# Design review of a nanobody against UPF0237 protein CLMAG_52850

This site on the bacterial UPF0237 protein CLMAG_52850 asks a binder to cover a sheet where hydrophobic side chains lie among polar and charged ones, with a helix and loops alongside. Burying the greasy surface risks stripping water from its polar neighbours.

Target sequence: MKSFVTVLGNDKVGIIHEVTSVLSKNNVNILDINQTLLEGYFTMVMLVDLSKMEIDFTELKDKLESKANEIEVSIKIQRADIFNSMYKI

Starting nanobody: EVQLQESGGGLVQAGGSLRLSCAASGSDSILLQMGWYRQAPGKQREVVAVIDILGYAIYVDSVKGRFTISRDNAKNTVYLQMNSLKPEDTAVYYCNVRSSFAGGNEEWGKGTLVTVSS

Modelled complex:
């Protein structure tokens, strides 16, 4: 099961570390990543694999939302299969 | 290769509204991010708003509350609703997309002029 994770917010030290720590602690593998700075705004999109995840999707979503609040960025996750008919993922 | 077609620019009085559209065609690639940038005469191009594949957006402070970015993933189209326009919003508005992870492609539109008269 694949999902998109997006991170948006003002750039600051440690965003990638904080987000990827939540993923790695829960056995979520990163398959691909695109990160860019847009005039001081941090943007990142990841494709992740949840197949070996030790928690359920709702719990992962809650952990990412808690981290987002802690570091004051937006972190969102959605299953990639909703996009299969449009993008052949 | 993605082709971008902007529309919706024009001349409007201060306080008025415009809606910009940008349709992306010619690619099977995932449009990870779409956005609007603007360039006023004599200034550098600046970000206005960016929207990710999940529909979440960032805005530059000067347009927050006045501009709304949205996207229609089925049509590969991004929109910018511009309300309460000010003369300082006068610029050429450019559409931008980022379409892939590895070797990611960035494409720019040709731009559409927005002129806000006082």
């Amino acid at each position: 099961m694949k999902s998109f994770v997006t991170v948006l917010g003002n750039d600051k030290v440690g965003i990638i570390h904080e987000v990827t720590s939540v993923l790695s602690k829960n056995n979520v593998n990163i398959l691909d990543i695109n990160q860019t700075l847009l005039e001081g705004y941090f943007t990142m999109v990841m494709l992740v694999d949840l197949s070996k995840m030790e928690i359920d999707f709702t719990e992962l979503k809650d952990k990412l939302e808690s981290k987002a609040n802690e570091i004051e960025v937006s972190i969102k996750i959605q299953r990639a299969d909703i996009f299969n008919s449009m993008y052949k993922i | 290769e993605v082709q971008l077609q902007e529309s919706g620019g024009g001349l409007v009085q201060a306080g008025g509204s415009l809606r910009l559209s940008c349709a992306a065609s010619g690619s099977d690639s995932i449009l990870l991010q779409m956005g609007w940038y603007r360039q006023a005469p004599g200034k550098q191009r600046e970000v206005v708003a960016v929207i990710d594949i999940l529909g979440y957006a960032i805005y530059v402070d000067s347009v927050k509350g006045r501009f709304t970015i949205s996207r229609d993933n089925a049509k590969n189209t991004v929109y910018l609703q511009m309300n309460s326009l000010k003369p300082e919003d006068t610029a050429v508005y450019y559409c931008n997309v980022r379409s892939s992870f590895a070797g990611g492609n960035e494409e720019w539109g040709k731009g559409t002029l927005v002129t806000v008269s006082s």

All structures and outcomes here come from computation rather than experiment. Numbering is sequential along each chain and follows no antibody scheme. Each candidate is built on the incumbent, the best design so far, and its swaps carry forward only if it takes that place.

Candidate 1. With Gln33Glu/Tyr56Phe, the binder is predicted to end up binding about as well as before. In CDR1, Glu33 keeps the hydrogen bond to target Thr43 and adds contact with target Val45. In CDR2, Phe56 gives up the tyrosine's packing against target Lys76. The effects may be small or may cancel.

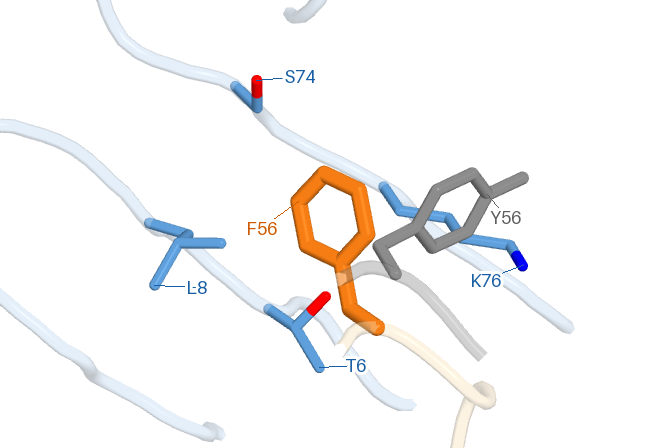
Tyr56Phe, with the old side chain gray, the new one orange, and target Thr6, Leu8, Ser74 and Lys76 blue. Here and below, any dashes link polar atoms that lie close in one sampled model; the text counts only contacts that most of the models share.

Candidate 2. Modelling suggests that Leu32Phe/Tyr56Gly enhances recognition of the target. The CDR1 ring reaches target Phe4 as well as Val45, while Gly56 only brushes target Lys76. Binder Ala102 also gains a backbone hydrogen bond to target Asn34. Either broader hydrophobic cover or a less crowded CDR2 could be responsible. Both swaps carry forward.

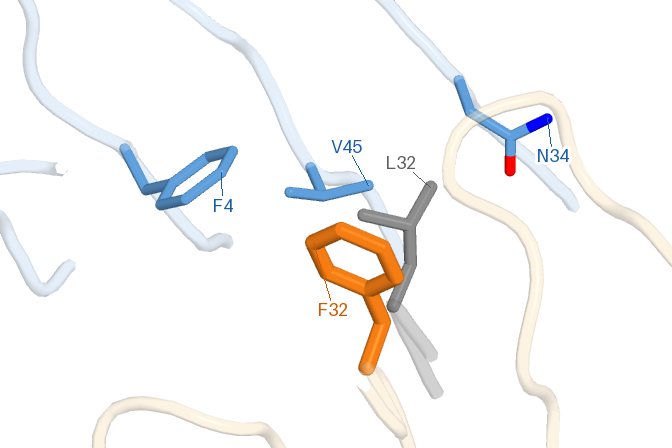
Leu32Phe beside target Phe4, Asn34 and Val45.

Candidate 3. Ser29Tyr has no predicted effect on binding. The CDR1 serine grazes target Tyr87, and the tyrosine merely skirts target Tyr87 and Lys88, apparently burying little of its ring.

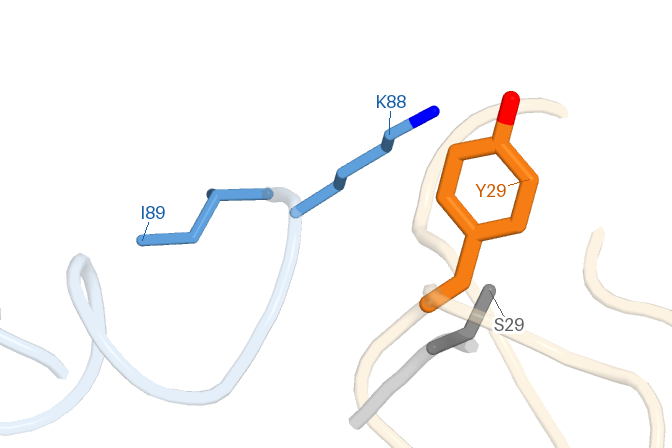
Ser29Tyr near target Lys88 and Ile89.

Candidate 4. If Asp52Arg is tested, it is expected to come out far behind the incumbent. The CDR2 aspartate hydrogen-bonds to target Thr6 and lies against target Leu8. A long cation plausibly cannot fit where a short acid meets a hydroxyl, but the variant yields no reliable structure to confirm this.

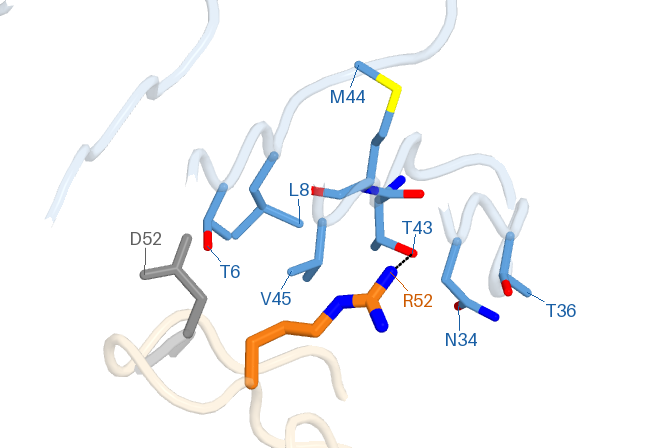
Asp52Arg among target Thr6, Leu8, Thr36, Thr43 and Val45.

Candidate 5. Set against the incumbent, Val50Ala/Tyr59Phe is indistinguishable in computed binding. Within CDR2, Ala50 loses most of the valine's contact with target Leu38, while Phe59 makes a backbone hydrogen bond to target Tyr41, which the tyrosine only skimmed.

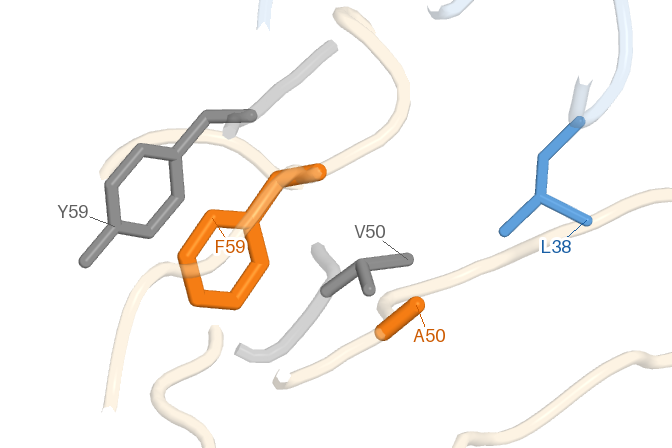
Val50Ala/Tyr59Phe with target Leu38.

Candidate 6. Val50Pro/Gly103Ser is predicted to bind less avidly than the incumbent. Pro50 touches target Leu8 as well as Leu38, but binder Gln33 loses its bond to target Thr43. In CDR3, Ser103 finds no lasting partner where glycine brushed target Asn34. Proline may distort its strand, though the serine could share the blame.

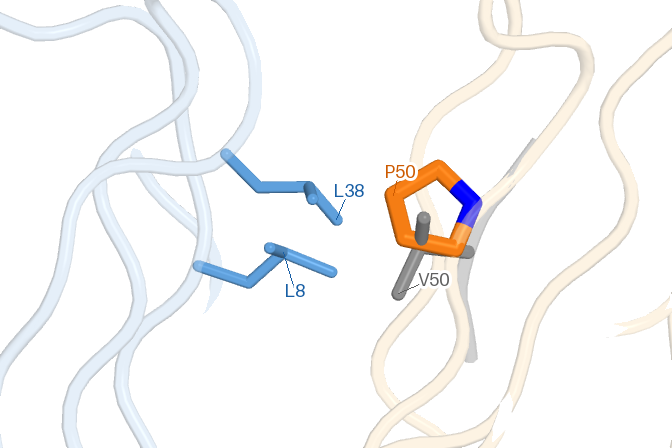
Val50Pro beside target Leu8 and Leu38.

Candidate 7. As for Arg98Asn/Phe101Leu, the modelled binder ends up binding worse. Phe101 in CDR3 spans target Phe4, Asp32, Ile33, Val45, Met46 and Leu47. Of these, leucine retains only Asp32 and Val45, adding a backbone bond to target Asn34. Binder Arg98 had only glancing contacts to lose, so the missing ring is the likelier cause.

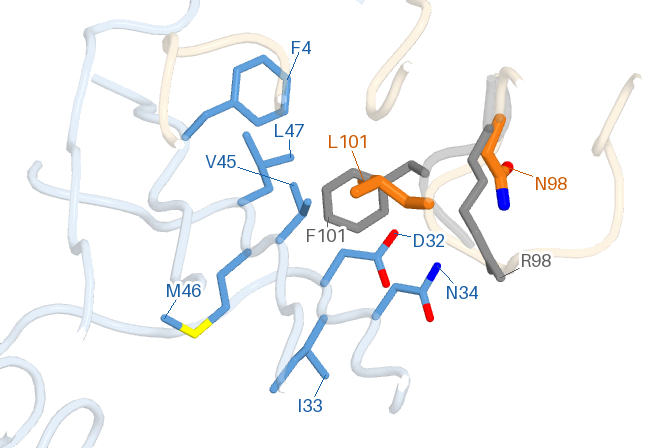
Arg98Asn/Phe101Leu with target Phe4, Asp32, Ile33, Val45 and Leu47.

Candidate 8. The model suggests that Asp28Leu does not affect recognition. This CDR1 position trades a faint touch on target Ile89 for one on target Tyr87, and is probably too peripheral to reward a greasy side chain.

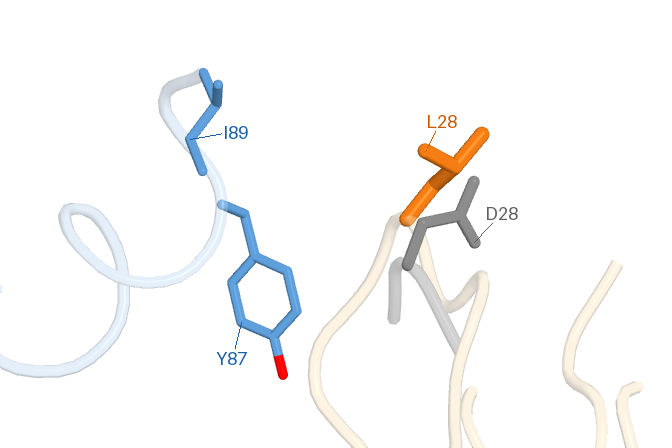
Asp28Leu near target Tyr87 and Ile89.

Candidate 9. Leu54Trp/Ala102Asn is computed to be strongly unfavorable. Leu54 in CDR2 nestles among target Phe4, Thr6, Lys76, Ile77, Gln78 and Phe83, and the Ala102 backbone in CDR3 bonds to target Asn34. Tryptophan may overfill the leucine's niche, but no dependable structure emerges and neither swap is isolated.

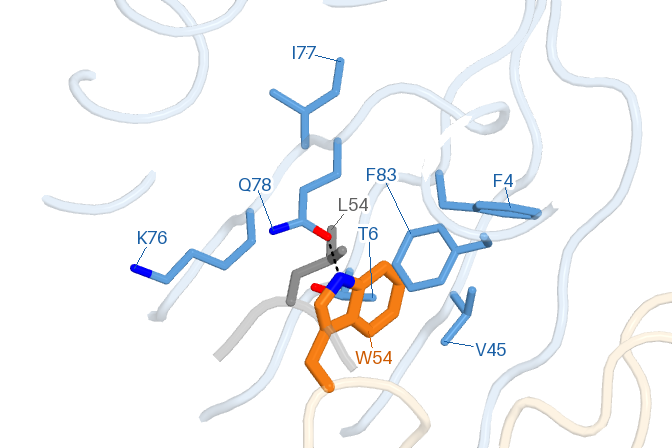
Leu54Trp among target Phe4, Thr6, Lys76, Gln78 and Phe83.

Candidate 10. Put to the test, Ile30Val/Leu54Ser is expected to fall far behind the incumbent. Ser54 keeps only target Thr6 and Lys76, and Val30 in CDR1 meets target Phe83 instead of Phe4 and Tyr87. A small hydroxyl side chain probably leaves the niche underfilled, although the valine may contribute.

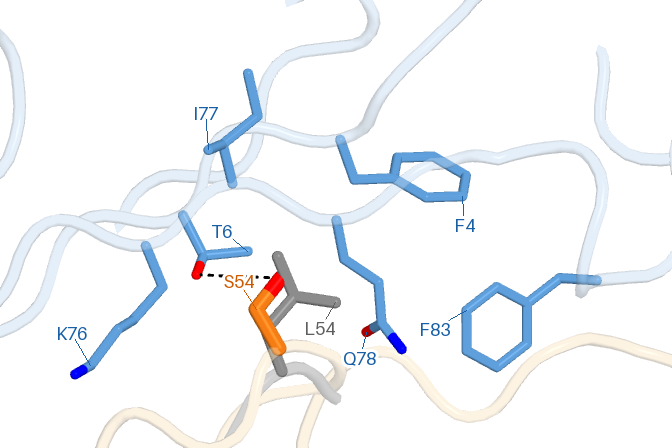
Leu54Ser among target Phe4, Thr6, Lys76, Ile77 and Phe83.

Candidate 11. Compared with the incumbent, Gly55Asn/Arg98Trp shows equivalent predicted binding. Asn55 in CDR2 skims target Lys76 as glycine did, and Trp98 grazes target Asn34 instead of Thr36 and Leu38. The binder shifts, losing the bond from its Asp52 to target Thr6 while its Leu54 gains a backbone bond to target Lys76. Such exchanges may balance.

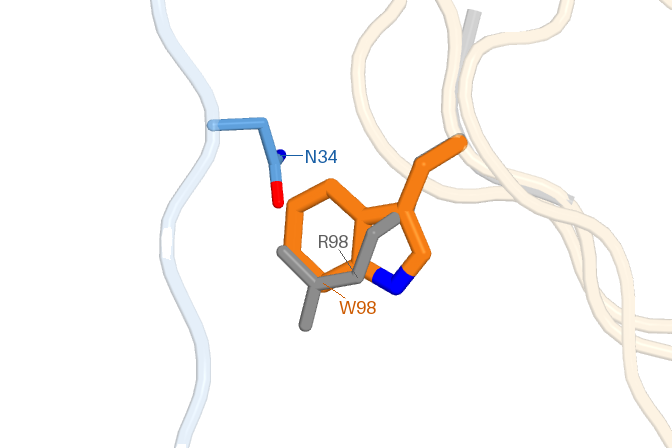
Arg98Trp near target Asn34, with the old binder laid onto the new pose.

Candidate 12. With Tyr59Phe alone, predicted binding ends up about where it was. The backbone bond to target Tyr41 reappears without evident benefit, and the hydroxyl seems dispensable. This implies that Val50Ala also costs little in candidate 5.

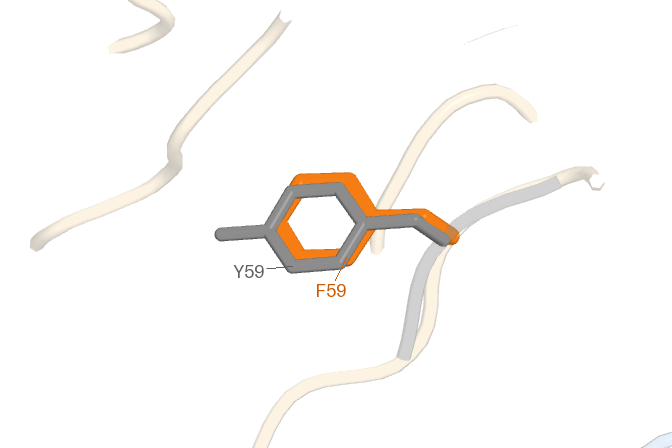
Tyr59Phe, with no target residue close enough to draw.

Candidate 13. Modelling suggests that Leu54Met/Phe101Tyr hinders recognition. Met54 keeps the leucine's partners except target Phe83. Tyr101 loses most of the phenylalanine's spread, touching target Ile33 and making a backbone bond to target Asp32 as the binder shifts. The hydroxyl may be costly to bury, and flexible methionine may fit less snugly.

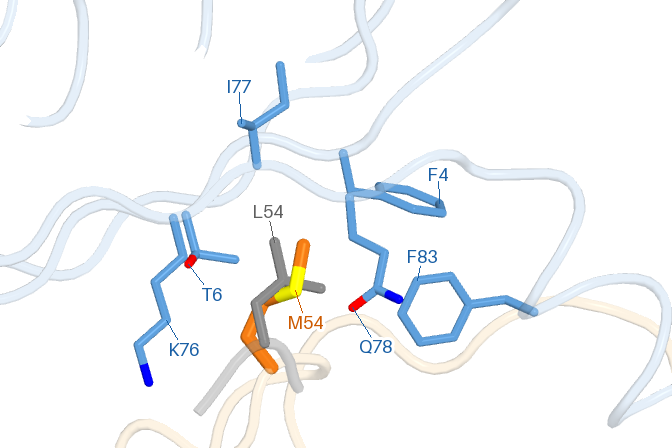
Leu54Met among target Phe4, Thr6, Lys76, Gln78 and Phe83.

Candidate 14. Phe32Leu/Gly103Pro is computed to be strongly favorable. Direct contacts do not explain this: Leu32 loosens the hold on target Phe4 and Val45, and Pro103 has no stable partner. Elsewhere, binder Ile53 gains target Phe4 and binder Phe101 gains target Asn34. Proline may stiffen CDR3 in a useful shape, but its share cannot be separated from the leucine's. Both swaps carry forward.

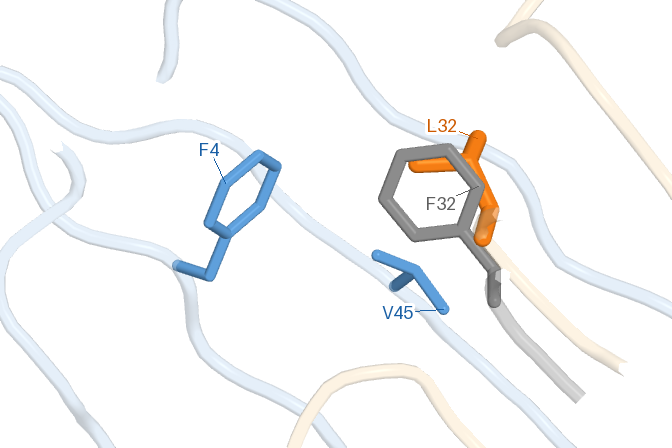
Phe32Leu beside target Phe4 and Val45.

Candidate 15. If Ser29Tyr is tested on this new background, it is expected to come out ahead of the incumbent. Where serine only brushed target Lys88, the ring now rests against target Tyr87. Binder Leu31 gains a backbone bond to that same residue, and framework Asn73 meets target Met86. The contrast with candidate 3 suggests that the intervening swaps position CDR1 to use the ring. Tyr29 carries forward.

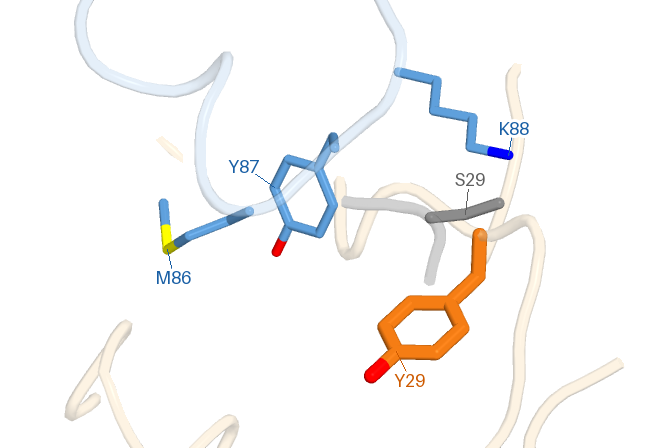
Ser29Tyr beside target Met86, Tyr87 and Lys88.

Candidate 16. Set against the incumbent, Tyr29Ser/Ile58Lys is far inferior in predicted binding. Target Tyr87 loses both the binder's ring and the backbone bond from binder Leu31. In CDR2, Lys58 preserves the isoleucine's contacts with target Leu8 and Tyr41 and adds a hydrogen bond to target Asn10. Undoing the previous gain presumably explains part of the drop, and a charge beside hydrophobic residues may deepen it.

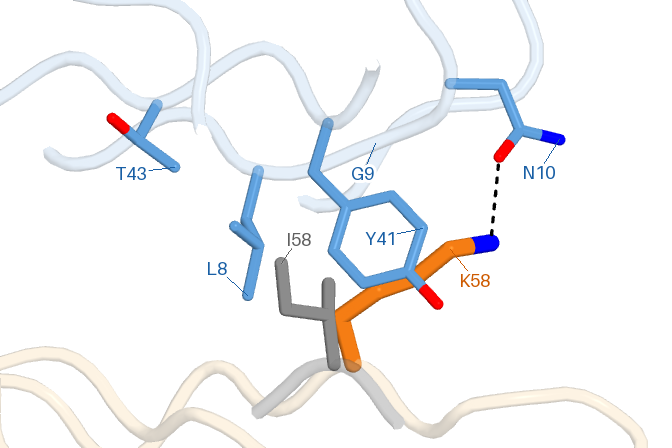
Ile58Lys among target Leu8, Asn10, Tyr41 and Thr43.

Candidate 17. Ile53Leu is expected to bind less avidly than the incumbent. This CDR2 residue keeps target Phe4 and Phe83 but loses Tyr87. Binder Tyr29 and Leu31 also lose their links to target Tyr87, and new CDR1 contacts with target Lys88 apparently fail to compensate. Since the side chains are isomers, branching seems to matter in this aromatic cluster.

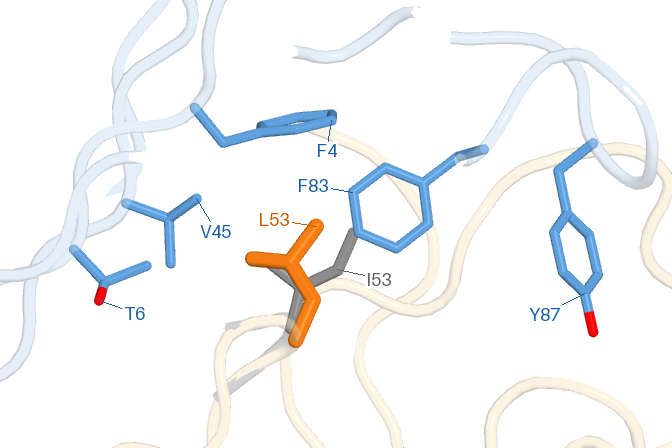
Ile53Leu among target Phe4, Phe83 and Tyr87.

Candidate 18. As for Asp28Gln/Phe101Tyr, the binder is predicted to end up binding far worse. Position 28 stays marginal, grazing target Tyr87 instead of Lys88. Tyr101 abandons target Phe4, Asp32, Ile33, Met46 and Leu47 for Gln35, Thr36, Thr43 and Met44, and binder Gln33 loses its bond to target Thr43. As in candidate 13, the hydroxyl may displace the ring, though neither candidate isolates it.

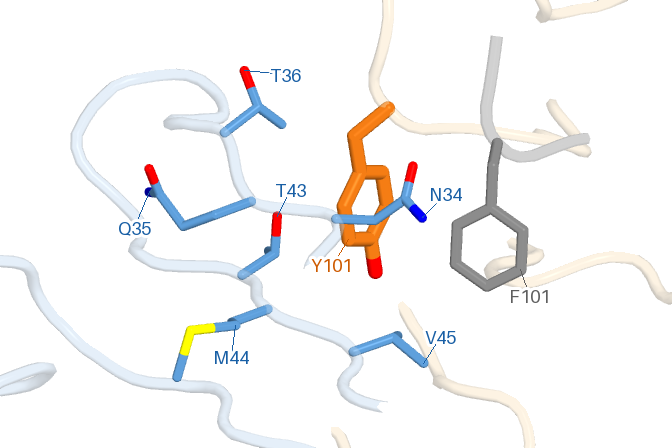
Phe101Tyr near target Asn34, Thr36, Thr43 and Val45, with the old binder laid onto the new pose.

The best design overall is candidate 15, which carries Ser29Tyr/Tyr56Gly/Gly103Pro and is predicted to bind far better than the start.

Final sequence: EVQLQESGGGLVQAGGSLRLSCAASGSDYILLQMGWYRQAPGKQREVVAVIDILGGAIYVDSVKGRFTISRDNAKNTVYLQMNSLKPEDTAVYYCNVRSSFAPGNEEWGKGTLVTVSS

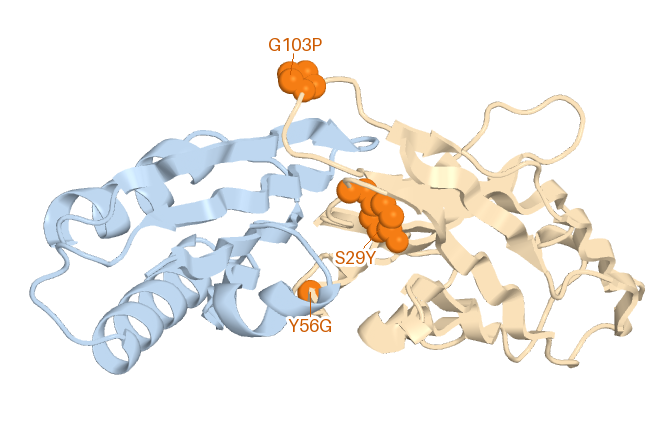
The final complex, with the target pale blue, the binder pale orange and the side chains that differ from the start as orange spheres.

The predictions favor closely fitted hydrophobic side chains on the binder: Phe101 across the sheet around target Val45, Leu54 in the niche by target Phe4 and Phe83, and Ile53 against the aromatic cluster. Binder Tyr29 extends this cover to target Tyr87 when Leu32 and Pro103 are present. Those residues and Gly56 are worth keeping, although their individual contributions are unresolved.

The favored design also pairs binder Asp52 and Gln33 with target Thr6 and Thr43, and keeps binder Ile58 against target Leu8 and Tyr41. Binder positions 28, 55, 59 and 98 appear more tolerant. Single swaps argue against arginine at 52 and leucine at 53. Paired swaps argue, less directly, against proline at 50, lysine at 58, tryptophan, serine or methionine at 54, and leucine or tyrosine at 101.